The starting design is an 83-residue minibinder that lays its second helix across dihydrofolate reductase, with its third helix touching the edge of the site.

Target: MFNFSLIVAVAENRVIGQNGSMPWDLPSDLSNFKKFTMNKPMIMGRKTWDSIGRPLPGRDNIVVTRQKKLKNDGVIFCENIEQSISKAEECAKKRNTKEIMVIGGEYLFNYFLKIASKIYYTQVHSSPDGDVFFPNFDKDLYNETFTGEITKMEGDSCSHRLKIFEKK

Starting design: MEEEKRAWQELLERYKERIIEAMANEPEDKYLLFRQLYMRLMNSKSREEAVEKFRKFIEQYAFLYSEDVRELLREALKELEEQ

In silico complex, binder last:
């Protein structure tokens, strides 16, 4: 009934993070992030939540963490992935949407890649040093249903291109 | 065990609160761009590394922000340099 989609920016060497942050600055891709996640549940890990720093409006902010003392009125804290799936499906029903977004980090991408039907994949034209990587996935299991133009807007540190992969 | 915050990190945390307050009505992409800077600075191995990253950010991105935010960014960098 519900579909899980990953949304991620990935360097050419598969880096998605370095020392708790992204090793590029792509303000134009941040606008796309808002566009693709609006009015949908978002599942994220604790480090991703820490980097965002507040609940993003118009979307359910669902955070998977084992830490039990976290409270924020705009955030749904879950102890494990199974709880996050249950909460996200509940939120999706209330919003009358079938798409649930997974926004990172590495642990959640590894898990959800096994069941996701779609990947919003920003190809970042850089090969920086990094310590967090997007998992290899078998592209033969997916159709590249959208290939965006190569884009470098004012403020972007490098060019990038949106691709959307949908599972066959 | 987590390490205690260094003095320069505590300085940045205080400025982060003021900067976020000053950008309360800024679009989400400008907020997230600043958050990416903040995380990059806080995870630096040294104050000197943080200073270099902050200088680069201001040179490349300060023009995207209001004058009130630009002033806070410049003030934060100056105080970070003096730690």
């Amino acid at each position: 009934m519900f579909n899980f989609s990953l949304i991620v920016a990935v360097a050419e060497n598969r880096v998605i993070g370095q020392n708790g942050s992204m090793p590029w600055d792509l303000p134009s891709d941040l606008s796309n992030f808002k566009k693709f996640t609006m009015n949908k549940p978002m599942i994220m890990g604790r480090k991703t939540w820490d980097s965002i720093g507040r609940p993003l409006p118009g979307r359910d902010n669902i955070v998977v963490t084992r830490q039990k003392k976290l409270k924020n009125d705009g955030v749904i804290f879950c102890e494990n992935i199974e709880q996050s799936i249950s909460k996200a499906e509940e939120c999706a029903k209330k919003r009358n949407t079938k798409e649930i977004m997974v926004i990172g980090g590495e642990y959640l991408f590894n898990y959800f890649l096994k069941i996701a039907s779609k990947i919003y994949y920003t190809q970042v034209h850089s090969s920086p040093d990094g310590d967090v990587f997007f998992p290899n996935f078998d592209k033969d299991l997916y159709n590249e249903t959208f290939t965006g133009e190569i884009t470098k807007m004012e403020g972007d540190s490098c060019s990038h291109r949106l691709k959307i992969f949908e599972k066959k | 065990m987590e390490e205690e915050k260094r003095a320069w990190q505590e300085l940045l945390e205080r400025y982060k609160e003021r900067i976020i307050e000053a950008m309360a009505n800024e679009p989400e992409d400008k907020y997230l761009l600043f958050r990416q800077l903040y995380m990059r600075l806080m995870n630096s191995k040294s104050r000197e590394e943080a200073v270099e990253k902050f200088r680069k950010f201001i040179e490349q991105y300060a023009f995207l922000y209001s004058e009130d935010v630009r002033e806070l960014l410049r003030e934060a960098l100056k105080e970070l340099e003096e730690q």

Binder L32 and L33 sit in a hydrophobic patch around target L30, flanked by the charged binder residues E28, R35 and R40. All structures and binding changes here come from computation, not laboratory measurement. Each mutant is built on the best design so far, called the parent sequence.

## Mutant 1: L32→Q/Q36→R

Binder L32 nestles among target L30, F33 and I52, and binder Q36 also touches that leucine. The mutant's predicted grip is far looser than before, and no reliable binding arrangement emerges. Polar and charged groups probably suit this greasy patch poorly.

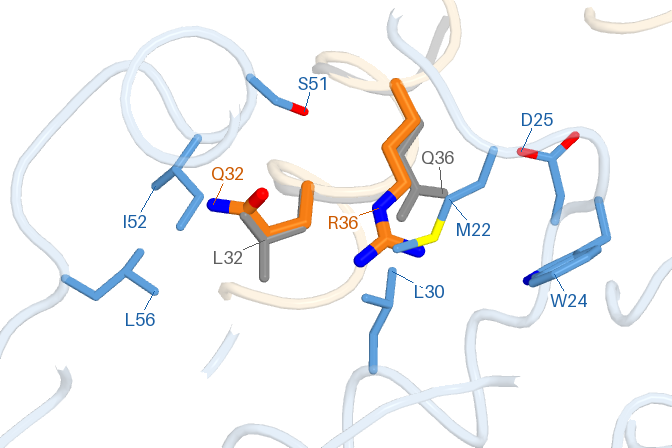
L32→Q/Q36→R near target L30 and I52, with old side chains gray, new ones orange and target residues blue. Only one of the repeated predictions is pictured each time, with dashes for its possible hydrogen bonds; the discussion ignores those that don't recur across predictions.

## Mutant 2: E28→P/M39→S

Binder E28 forms a salt bridge with target R59 and rests against K34 and L56; binder M39 covers target D50 and S51. Versus the parent sequence, this mutant is predicted to bind far worse. The model cannot place it confidently. Proline cannot form the salt bridge, and serine offers little packing surface, so either may contribute.

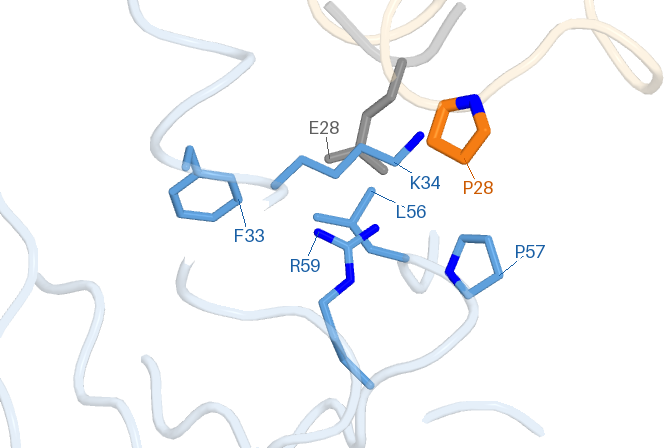
E28→P beside target K34, L56 and R59.

## Mutant 3: E28→D/N43→D

Binder E28 reaches target R59, while binder N43 hydrogen-bonds to the backbone of target N19. These mutations are predicted to weaken binding greatly. The shorter D28 keeps the salt bridge but leaves target L56, and D43 still bonds to N19. Binder R40 loses both its bonds to the target backbone, suggesting that the helix sits differently.

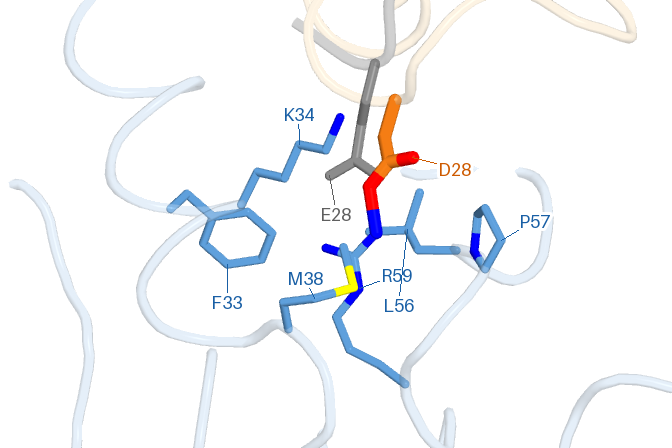
E28→D with target K34, L56 and R59.

## Mutant 4: A24→E/F63→P

Binder A24, in a loop, makes no steady target contact; binder F63 leans on target E154. It would seem that the pair leaves predicted affinity higher, and this becomes the parent sequence. Neither new residue touches the target consistently, so the contacts do not explain the gain.

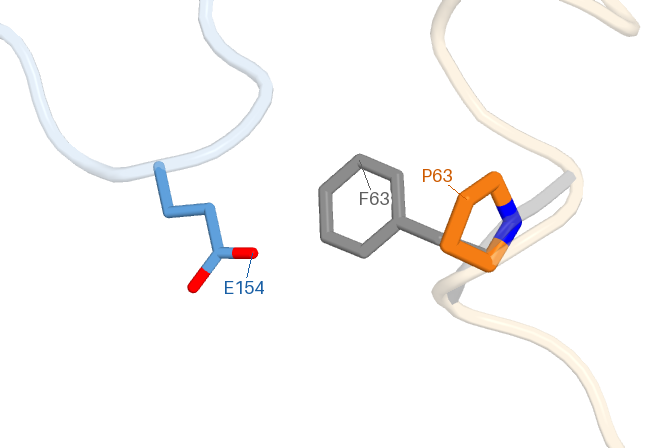
F63→P near target E154.

## Mutant 5: R40→Q/Y61→R

Binder R40 pairs with target D25 and hydrogen-bonds to the backbone of target M22 and W24. Binder Y61 lies against target D25 and G155, bonding to the latter's backbone. The mutant's modelled grip is looser than before. Q40 keeps only the M22 bond, while R61 takes over the D25 salt bridge. Relocating the charge apparently does not replace the original network.

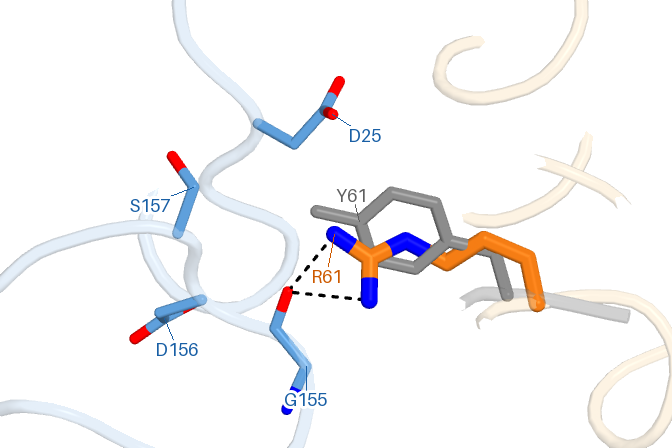
Y61→R beside target D25 and G155.

## Mutant 6: Q36→F/R40→Y

In the parent sequence, binder Q36 touches target M22 and L30, and binder R40 holds target M22, W24 and D25. Against that parent, the mutant is expected to bind far worse. F36 adds contact with target S51, but Y40 merely grazes target S21. Losing arginine's charge and hydrogen bonds probably outweighs any extra packing.

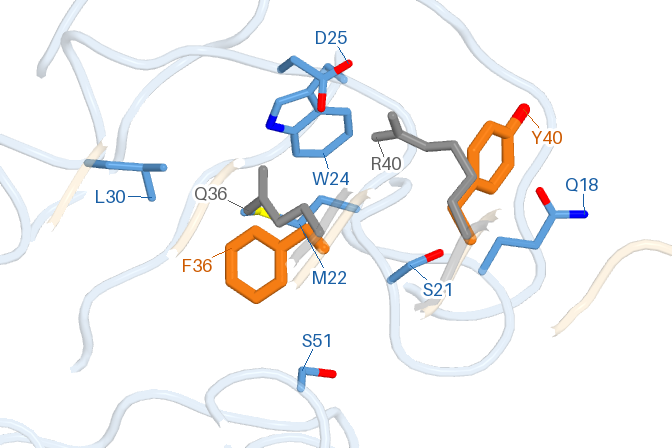
Q36→F/R40→Y among target S21, M22, D25 and L30.

## Mutant 7: Q60→R/E82→G

Binder Q60 only brushes target G155, and binder E82 has no steady target contact. The calculation predicts essentially unchanged binding, so neither mutation is kept. R60 bonds to the backbone of target D156 but approaches the positive target K152, and those effects may cancel.

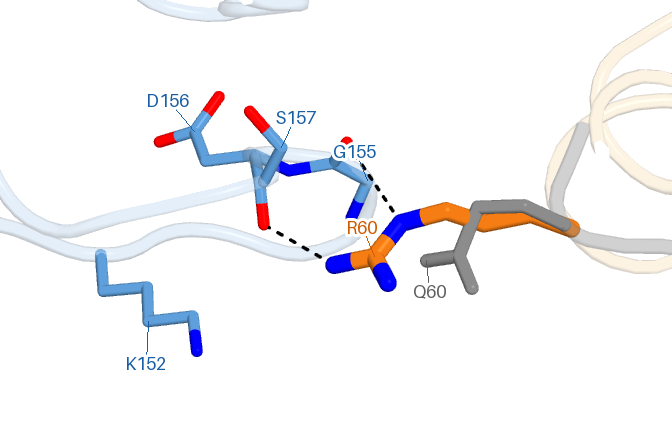
Q60→R near target K152 and D156.

## Mutant 8: Q60→R/Y61→L

Binder Q60, at the fringe of target G155, now changes alongside binder Y61, which contacts target D25 and G155. Predicted affinity comes out higher, and both mutations join the parent sequence. L61 keeps the packing without the hydrogen bond, while R60 now forms a salt bridge with target D25 and lies against G155 and S157. Since Q60→R brought no gain in mutant 7, the smaller leucine may be what lets arginine reach the acid.

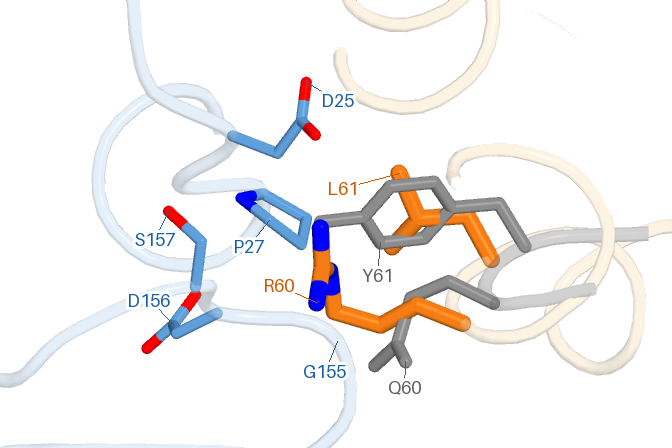
Q60→R/Y61→L with target D25, G155 and S157.

## Mutant 9: E28→A/R35→N

Binder E28 pairs with target R59, and binder R35 hydrogen-bonds to the backbone of target D50, S51 and I52. The computed grip is much looser than before. A28 forms no salt bridge, and N35 retains only the S51 bond. Both short replacements probably lack the reach these anchors need.

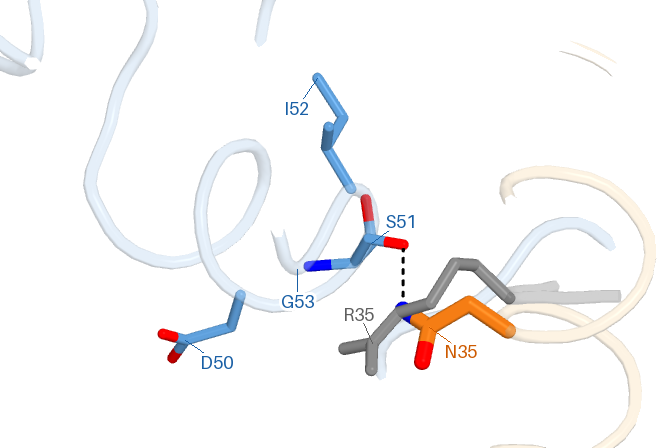
R35→N beside target D50, S51 and I52.

## Mutant 10: M39→A/R40→Y

Binder M39 rests on target S51, next to binder R40 and its bonds to target M22, W24 and D25. Versus the parent sequence, predicted binding is far worse. A39 touches target S21 instead, and Y40 hardly reaches it. Two large losses now share R40→Y, making it the likelier cause, though it never appears alone.

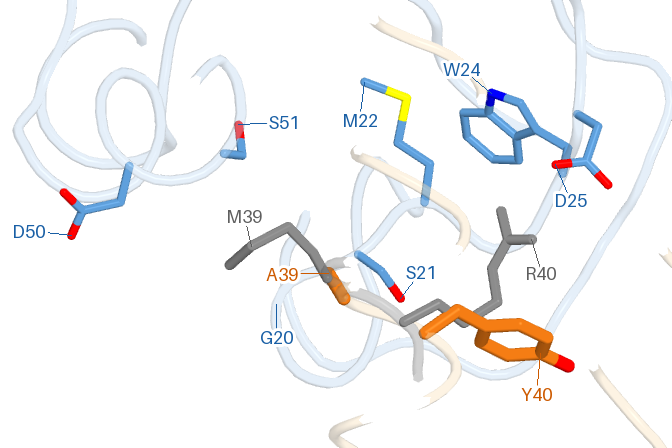
M39→A/R40→Y near target S21, D25 and S51.

## Mutant 11: R40→P/L64→V

Binder R40 engages the target loop from M22 to D25, and binder L64 sits against target P27 and E154. These mutations are predicted to weaken binding severely, leaving no trustworthy docked structure. Proline removes arginine's bonding groups and probably distorts the main binding helix, which obscures any effect of valine.

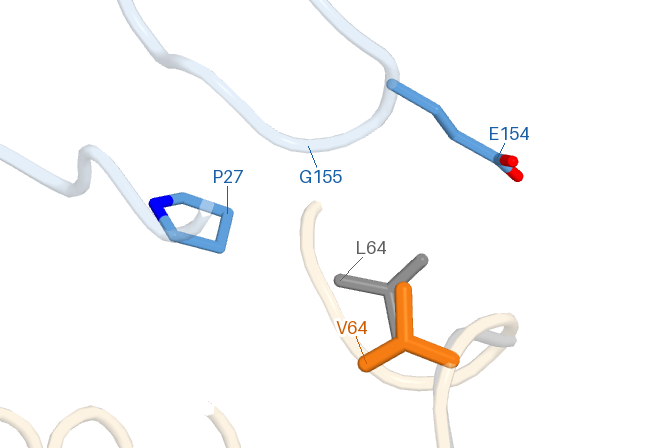
L64→V, laid onto the parent's pose, near target P27 and E154.

## Mutant 12: E28→S/N43→H

Binder E28 contacts target K34, L56 and R59; binder N43 bonds to target N19. It would seem that this pair leaves computed affinity lower. H43 preserves the N19 contacts, whereas S28 offers only a hydrogen bond to R59. The missing charge and packing at binder position 28 are the likelier cost.

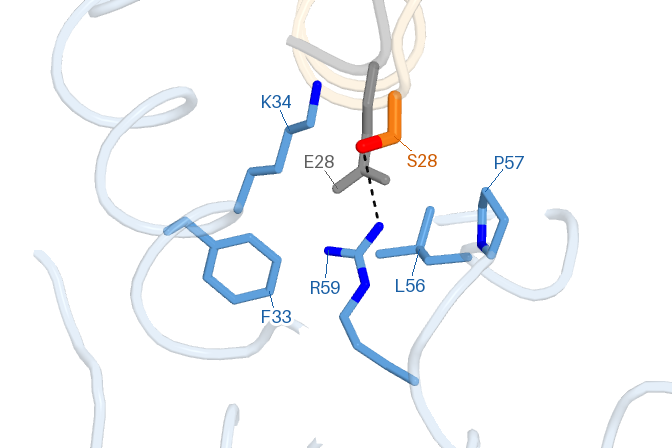
E28→S with target K34, L56 and R59.

## Mutant 13: K53→E/R70→Q

Neither binder K53 nor binder R70 touches the target steadily. The predicted grip is no tighter or looser than before, and the parent sequence stays. The replacements also remain clear of the target, which probably explains why their altered charge matters little.

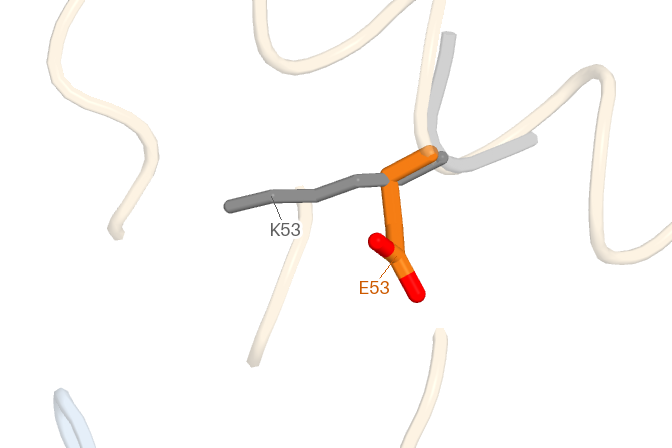
K53→E, with no target residue close enough to draw.

## Mutant 14: N43→S/L64→F

Binder N43 bonds to the backbone of target N19, and binder L64 touches target P27 and E154. The mutant is expected to bind about as well as the parent sequence and is not kept. S43 touches N19 without the hydrogen bond, and F64 trades P27 for target G155. Both edge positions appear to have some latitude.

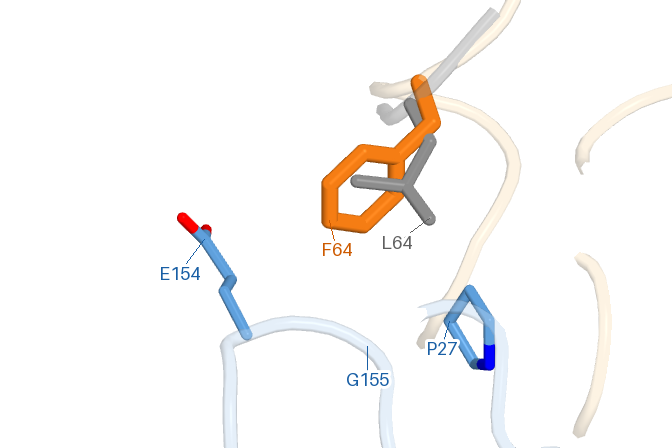
N43→S/L64→F's position 64 change, L64→F, beside target P27, E154 and G155.

## Mutant 15: L33→Y/F57→Y

Binder L33 fits against target D25, P27 and L30, while binder F57 just skims target D25. The calculation predicts much weaker binding. Both tyrosines lose touch with D25, and binder L32 slips off target L30. The bulkier ring at binder position 33 may unseat the helix, though Y57 could also disturb the binder's fold.

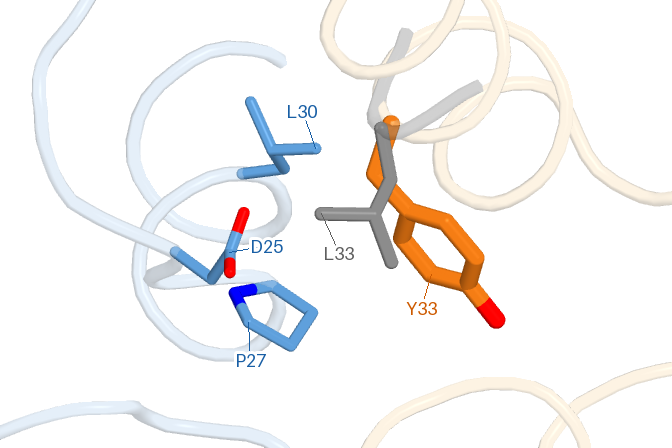
L33→Y against target D25, P27 and L30.

## Mutant 16: E28→D/L33→Q

Binder E28 spans target K34, L56 and R59, and binder L33 covers target D25, P27 and L30. Modelled affinity ends up lower. D28 again keeps its salt bridge but loses L56; Q33 bonds to D25 but leaves P27. Polar contacts apparently do not make up for the lost fit.

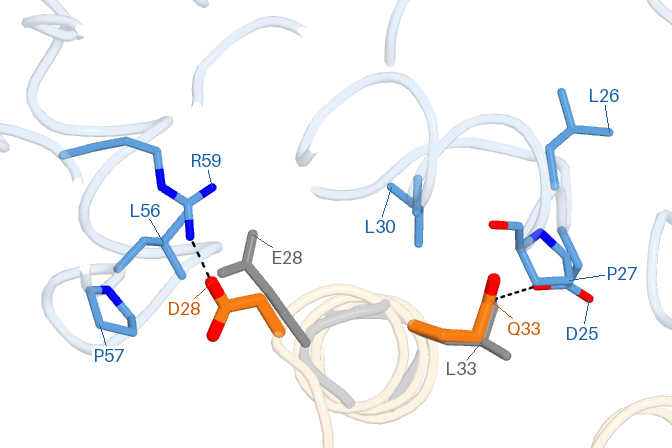
E28→D/L33→Q with target D25, P27, L56 and R59.

## Mutant 17: L32→W/L33→I

These two binder leucines flank target L30, with L32 also reaching target F33 and I52, and L33 reaching D25 and P27. The predicted grip is far looser than before. W32 adds contact with target M22, but I33 leaves D25, and binder Y31 and R35 lose backbone bonds to target I52 and S51, respectively. Both replacements are hydrophobic, so size or shape is the likely problem.

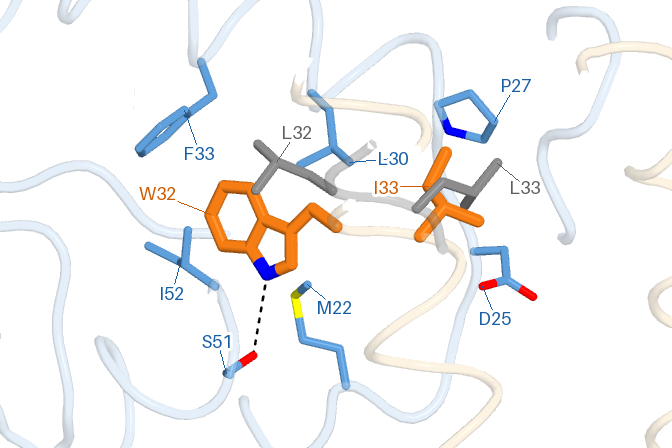
L32→W/L33→I among target M22, L30, F33 and I52.

## Mutant 18: M23→L/N43→G

Binder M23 has no steady target contact, and binder N43 hydrogen-bonds to target N19. Versus the parent sequence, predicted binding is about equal, and neither mutation is kept. L23 stays off the target and G43 scarcely meets N19, again suggesting that this hydrogen bond is dispensable.

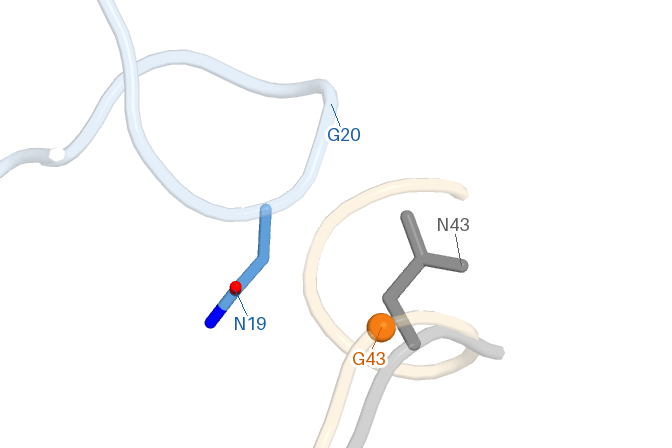
N43→G near target N19 and G20.

## What the target wants

The best design is mutant 8, carrying A24→E/Q60→R/Y61→L/F63→P. It has a confidently modelled interface and is predicted to bind better than the start.

Final sequence: MEEEKRAWQELLERYKERIIEAMENEPEDKYLLFRQLYMRLMNSKSREEAVEKFRKFIERLAPLYSEDVRELLREALKELEEQ

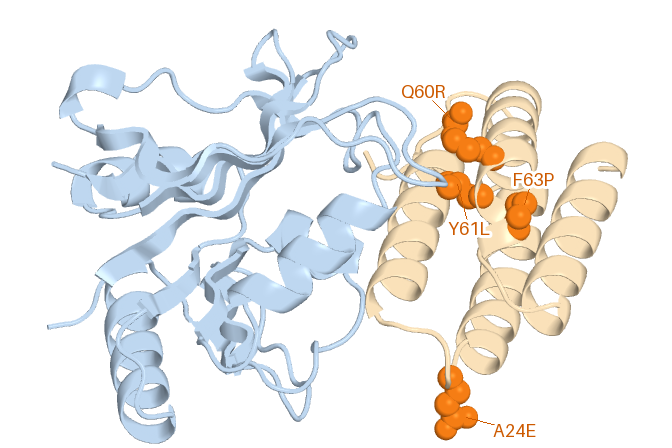
The final complex, with the target pale blue, the binder pale orange and side chains that differ from the start as orange spheres.

Because mutations came in pairs, preferences at single positions are inferences. The predictions favor leucines at binder positions 32 and 33, fitted to the patch of target P27, L30, F33 and I52. Around them, they favor long charged side chains: binder E28 for target R59, binder R35 for the target backbone from D50 to I52, and binder R40 for target D25 and the neighboring backbone. On the third helix, they favor binder R60 together with L61, adding a second salt bridge to target D25.

Binder position 43 tolerates small residues, and position 64 accepts phenylalanine. The changes to avoid, by these predictions, are polar or bulky replacements for the central leucines, shortening or neutralizing the charged anchors, and proline in the second helix.